# A nanobody against bacterial glutaredoxin

The binder covers a face of bacterial glutaredoxin where helices rich in glutamate meet a stretch of strand and neighbouring loops. Nonpolar side chains lie among the acids, and several lysines border the site.

Target sequence: MNDELKTKLDSLISQSQVMLFIKGTPEMPQCGFSARAMEMLIDAGIYFESFDILSDEDVRQGLKEYKSWPTYPQLYVKGELMGGVDIMQEMLEEGEFDELKEKLS

Starting nanobody: QVQLVETGGGLVQPGGSLRLSCTASGFTLSSYPITWYRQAPGKQRELVAVIRRKSGKTNYTDSVRGRFTISRDNTKNMVYLQMNSLKPEDTAVYYCNVISNDSWGQGTQVTVSS

Predicted starting complex, target first:
């Protein structure tokens, strides 16, 4: 992985306190898992930004290697990977998104 | 501010086992989901395992699933990472943390060497 790609990935990961890498956009999700991930954040009232990994194949493949997580969606909070849709579902069931919203205010 | 303390690392042969411990003073670990991360030389910090606070459900990165077990003992205010069938690629500094904590401990070095 070249240094330009590493720099781009770091910039994207840190673009927002809550950053979601998904297939598609919030307006037009391209995968049920991506749609579910966004829905959980929206329903919790959490501000987030997103990146459509279908728009950039270098980002799509590079982030899997860079963070050793092979699937999308990927949720980042303050630059740290939290997991994908299964972990987000667990966070929802535990009430952790409400707590996250409070910590980010 | 909260600082978590990692212990239990060491030098071990491939196929060996180690148990890492995560502790804190003045901070109740049972009130938070706890995540183990690791950082190998020249690589980025990556997620290894997580344990939920209420359900106790666990999740793992694929490369350690079936070999590592995260657990907690709330009576001792401890979280553990049991690492079995260790491989050279598991060599890293291991850290535990909670979501939104900006402070990282020193970590504990795990070295798997043939």
């Amino acid at each position: 992985m070249n240094d330009e790609l590493k720099t781009k990935l770091d910039s994207l990961i840190s673009q927002s306190q809550v950053m979601l890498f998904i297939k598609g956009t919030p307006e037009m999700p391209q995968c049920g898992f991506s749609a579910r991930a966004m829905e959980m954040l929206i329903d919790a009232g959490i501000y987030f930004e997103s990146f459509d990994i279908l728009s950039d194949e270098d980002v799509r493949q590079g982030l899997k290697e860079y963070k050793s997580w092979p699937t999308y969606p990927q949720l980042y909070v303050k630059g740290e990977l939290m997991g994908g849709v299964d972990i987000m579902q667990e966070m929802l069931e535990e009430g952790e998104f409400d707590e996250l919203k409070e910590k980010l205010s | 501010q909260v600082q978590l303390v990692e212990t239990g690392g060491g030098l071990v042969q491939p196929g060996g086992s180690l148990r890492l411990s995560c502790t804190a003073s003045g901070f109740t670990l049972s009130s938070y989901p706890i995540t183990w991360y690791r950082q190998a030389p020249g690589k980025q910090r990556e997620l290894v395992a997580v344990i939920r606070r209420k359900s106790g459900k666990t999740n793992y990165t694929d490369s350690v699933r079936g070999r590592f077990t995260i657990s907690r003992d709330n009576t001792k205010n401890m979280v553990y990472l049991q690492m079995n069938s260790l491989k050279p690629e598991d060599t890293a500094v291991y850290y535990c943390n909670v979501i939104s904590n900006d402070s990282w401990g020193q970590g504990t070095q795990v070295t798997v060497s043939s």

All structures and binding outcomes here are computed, not measured. Numbering is sequential along each chain and follows no antibody scheme. Every mutation is in the binder, and each design is compared with the parent, the best design up to that point.

## CDR2 and the neighbouring loops

Following V50→M in CDR2, the binder is predicted to bind about as strongly as before. Valine only grazes target I87, while the longer methionine rests against it. Binder L47 loses contact with target L81, however, so gains and losses may cancel. The parent keeps valine.

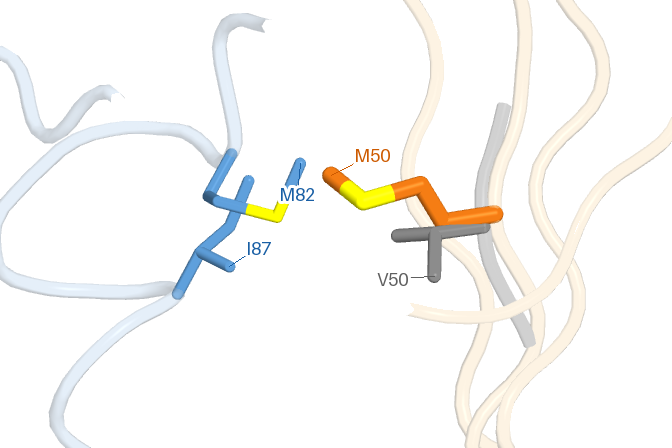
V50→M beside target M82 and I87, with the old side chain gray, the new one orange and target residues blue. In every panel, a dashed line is a polar contact in that particular model; the description keeps to bonds found in a majority of the models.

Together, K54→M in CDR2 and I99→P in CDR3 make the binder less sticky in the prediction. In the parent, binder K54 hydrogen-bonds with target E94, and binder I99 lies against target M82. The mutant has no reliable pose. Losing a positive charge near an acid or kinking CDR3 could each be responsible, and both mutations are dropped.

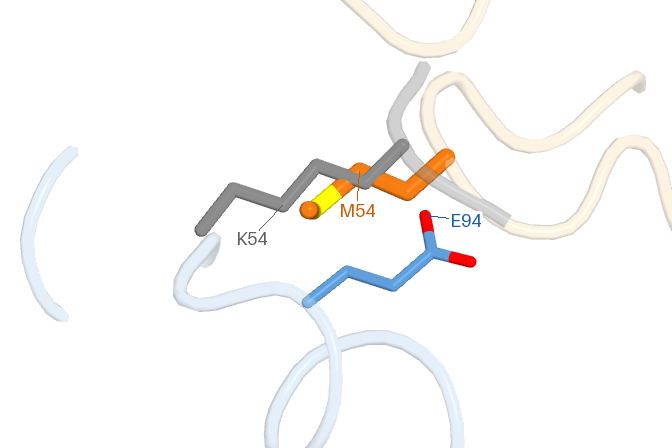
K54→M next to target E94.

With P33→L applied in CDR1, modelled binding is reduced. Proline sits against target E96, and the leucine design cannot be placed with confidence. A bulkier nonpolar group may fit poorly beside this acid, so proline stays.

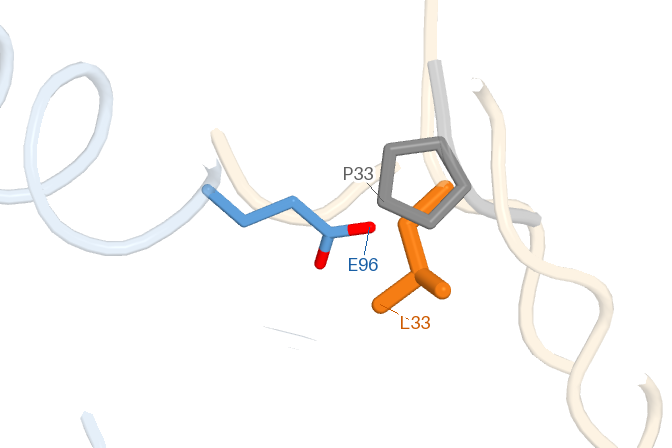
P33→L, laid onto the parent's pose, near target E96.

## CDR3 and the contact with target I87

With S100→A in CDR3, predicted binding improves greatly. Both side chains lie against target K103, but the adjacent binder I99 now also touches target V77 and forms a backbone hydrogen bond with K103. Removing the hydroxyl probably lets the loop settle against the nonpolar part of this site. This design becomes the parent.

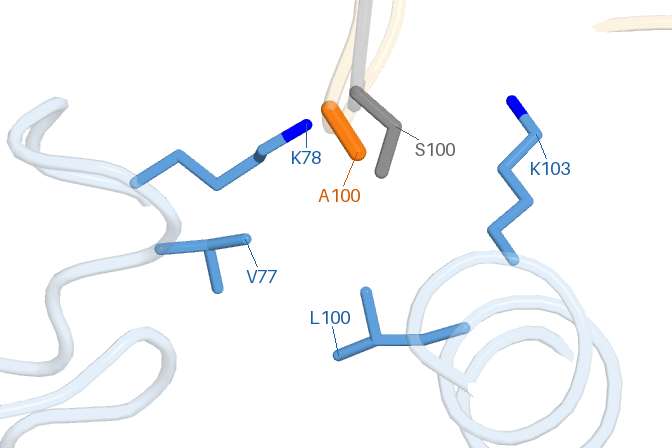
S100→A among target V77, K78, L100 and K103.

N59→D in CDR2 is computed to be strongly unfavorable. Asparagine contacts target I87 and hydrogen-bonds to target E90, whereas aspartate keeps only the I87 contact. The two have nearly the same shape, so the likely cause is the replacement of a hydrogen-bond donor with a negative charge facing another acid. Asparagine is retained.

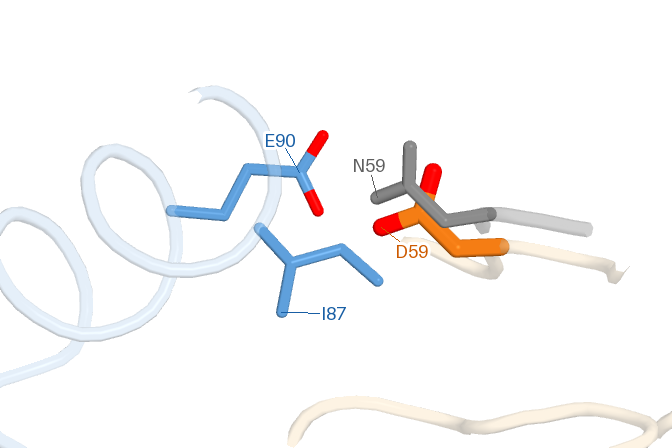
N59→D beside target I87 and E90.

Following I99→L, the target is expected to be bound less well than by the parent. Isoleucine reaches target V77, M82 and L100. Leucine keeps L100 and the backbone bond to target K103 but loses V77 and M82. Being equally nonpolar, it presumably differs in how its branching fits, and it is not kept.

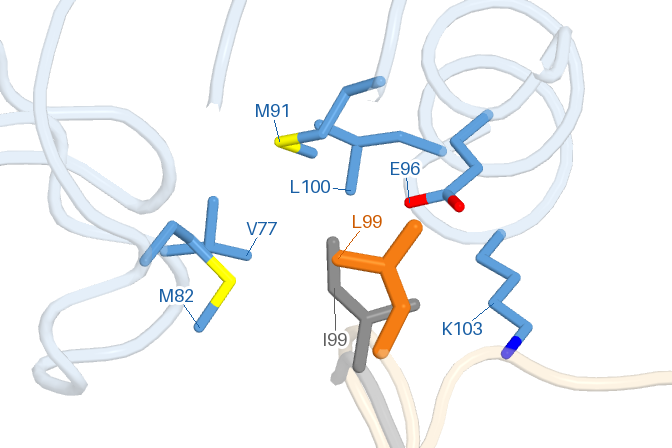
I99→L among target V77, M82, L100 and K103.

After D102→S in CDR3, the binder is predicted to hold the target about as strongly as before. Aspartate forms a salt bridge with target K78, which serine scarcely reaches. The bridge may be worth little, or a new contact between binder A100 and K78 may compensate. The parent is unchanged.

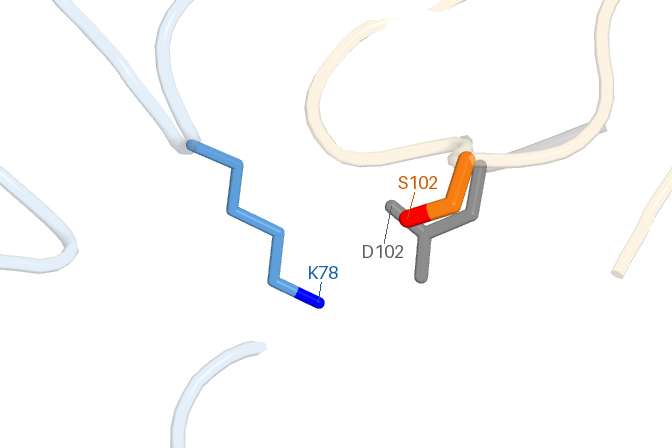
D102→S next to target K78.

## Around the target's glutamates

The pair P33→G and I99→K leaves the binder far less sticky in the model, with no dependable pose. Glycine removes the ring that meets target E96, and lysine brings a charge to where isoleucine touches target V77, M82 and L100. Burying that charge is a plausible cost, although this design cannot separate the two mutations. The pair is discarded.

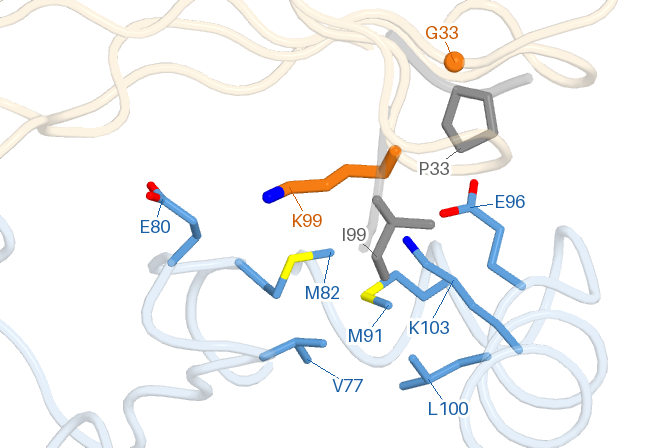
I99→K and P33→G, with target V77, M82, E96 and L100.

With S55→E applied in CDR2, predicted binding is sharply reduced. Serine hydrogen-bonds to target E94 through both its backbone and its hydroxyl, while the glutamate design has no trustworthy pose. The longer side chain cannot donate the hydroxyl's bond and probably repels E94. Serine stays.

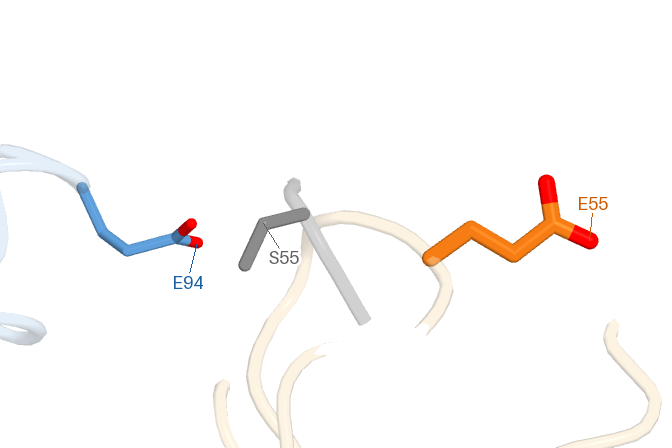
S55→E, laid onto the parent's pose, near target E94.

With Y32→S in CDR1, computed binding improves. Tyrosine makes no lasting contact, whereas serine hydrogen-bonds to target E99. Binder R53 also gains hydrogen bonds with target G95 and E96, although binder I99 loses touch with target V77 and M82. The smaller residue seems to allow a closer fit against the glutamates, and this design is the new parent.

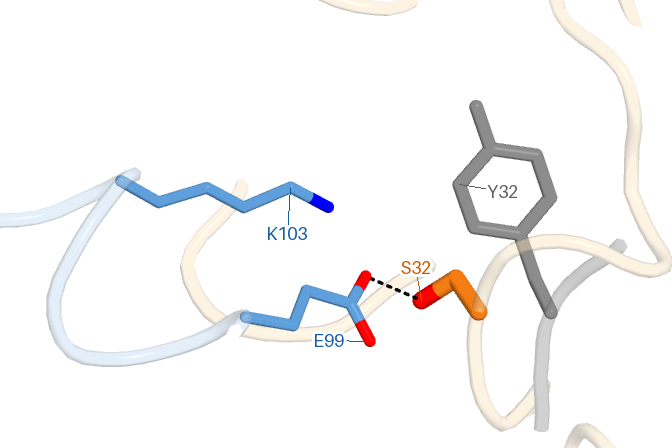
Y32→S beside target E99 and K103.

P33→R is strongly unfavorable in the prediction. Proline merely rests on target E96, while arginine forms a salt bridge with it, reaches target M91 and hydrogen-bonds with target M82 and E99. Meanwhile, binder R53 loses its salt bridge to target E99 and its bond to the backbone of target E94. As with leucine, extra bulk here may disturb the fit, despite the added contacts. The mutation is dropped.

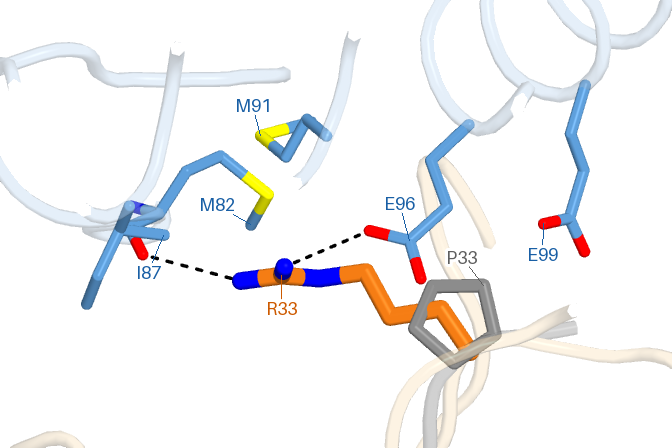
P33→R among target M82, M91, E96 and E99.

## Across the three CDRs

Following A100→V, the target should be bound less well than by the parent, according to the model. Alanine touches target K103 and makes a backbone hydrogen bond to target K78. Valine keeps K103 and reaches target L104 but loses that bond, and binder S32 lets go of target E99. Taken with the serine result, this suggests a position suited to a side chain both small and nonpolar. Alanine remains.

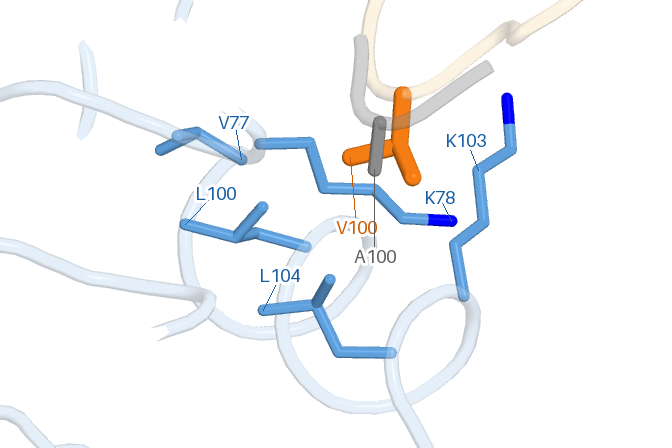
A100→V among target K78, K103 and L104.

After R52→K in CDR2 and V98→Y in CDR3, the binder is predicted to bind far more weakly, and its pose is uncertain. In the parent, binder R52 lies across target E90, E94 and E96, with a salt bridge to E96, while binder V98 just brushes target K103. Lysine lacks arginine's broad, flat head, and tyrosine adds considerable bulk. Either could explain the loss, and neither is kept.

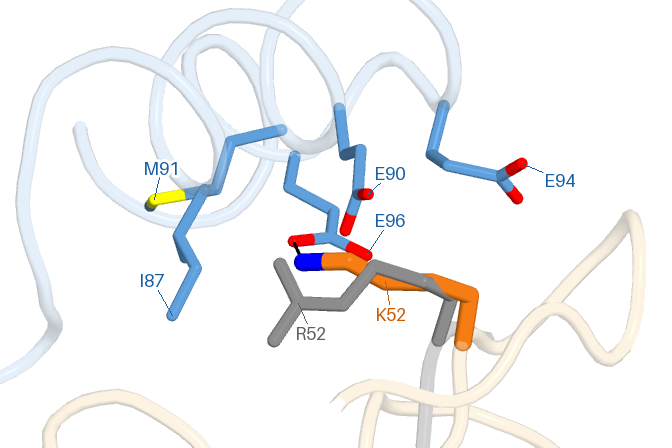
R52→K among target E90, E94 and E96.

D102→E makes the modelled binder no more or less sticky to any clear degree. Glutamate still rests against target K78 but lacks aspartate's salt bridge. This agrees with the serine design in suggesting that the bridge contributes little. The parent keeps aspartate.

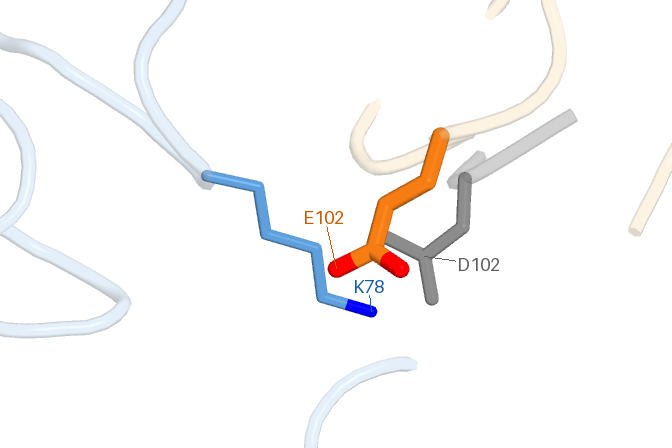
D102→E next to target K78.

With S55→R applied, binding is expected to be reduced. Arginine preserves the backbone hydrogen bond to target E94 but loses the one from serine's side chain, and binder S32 loses its bond to target E99. Since long side chains of either charge fare worse here, the short hydroxyl probably matters more than charge complementarity. Serine is retained.

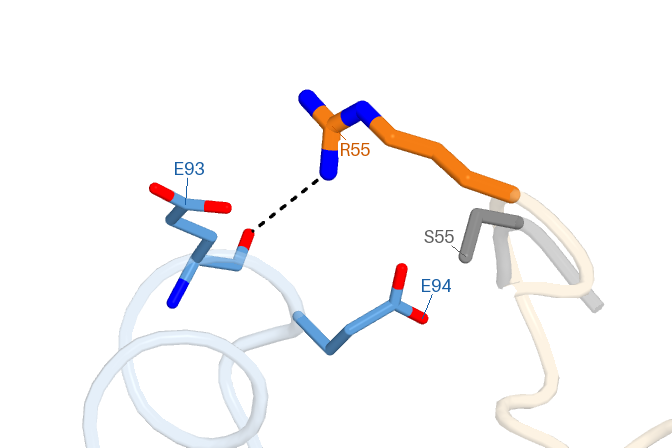
S55→R beside target E93 and E94.

With P33→G and D102→E together, predicted binding improves. Glycine hardly touches target E96, where proline rested, and glutamate again lies against target K78 without a salt bridge. Binder I99 regains target M82, and binder Y37 trades its contact with target E80 for a hydrogen bond to the backbone of target L81.

Because D102→E alone changes little, glycine is the likelier source of the gain, perhaps by making room for the surfaces to settle. That also points to I99→K as the problem in the earlier pair, although the parent was different then. Both mutations are carried forward.

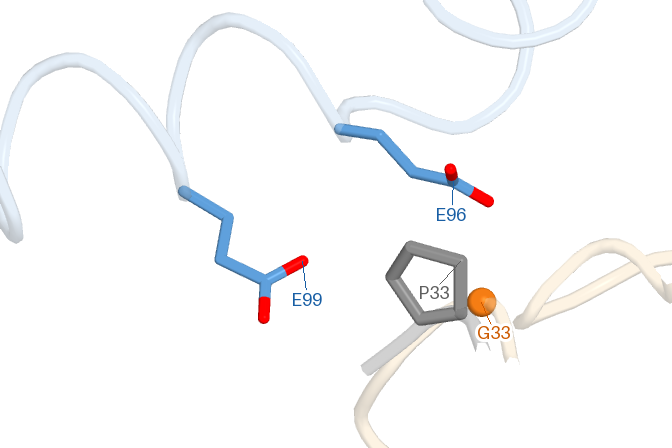
P33→G beside target E96 and E99.

## The interface as a whole

The best design carries Y32→S, P33→G, S100→A and D102→E. It has a confidently modelled interface and is predicted to bind far better than the starting nanobody.

Final nanobody: QVQLVETGGGLVQPGGSLRLSCTASGFTLSSSGITWYRQAPGKQRELVAVIRRKSGKTNYTDSVRGRFTISRDNTKNMVYLQMNSLKPEDTAVYYCNVIANESWGQGTQVTVSS

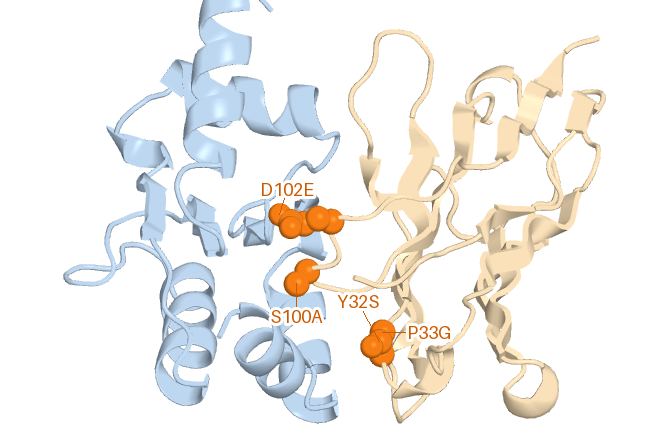
The whole final complex, with the target pale blue, the binder pale orange and side chains that differ from the start shown as orange spheres.

The predictions favor a binder that meets target E90, E94, E96 and E99 with well-placed hydrogen-bond donors and positive charges. Binder R52 and R53 supply the salt bridges, and S32, S55 and N59 supply short, neutral donors. Acids at binder positions 55 and 59 are strongly disfavored, but adding arginine at 33 or 55 also lowers predicted binding.

Toward target M82, L100 and K103, the predictions favor isoleucine at binder position 99 and alanine at 100, over even the similar leucine and valine. Binder position 33 does best with glycine and poorly with large side chains, while positions 50 and 102 tolerate the substitutions tried. Framework residues complete the interface, with binder R45 paired to target E80 and binder L47 against target L81 and M82, though no design tests them by mutation.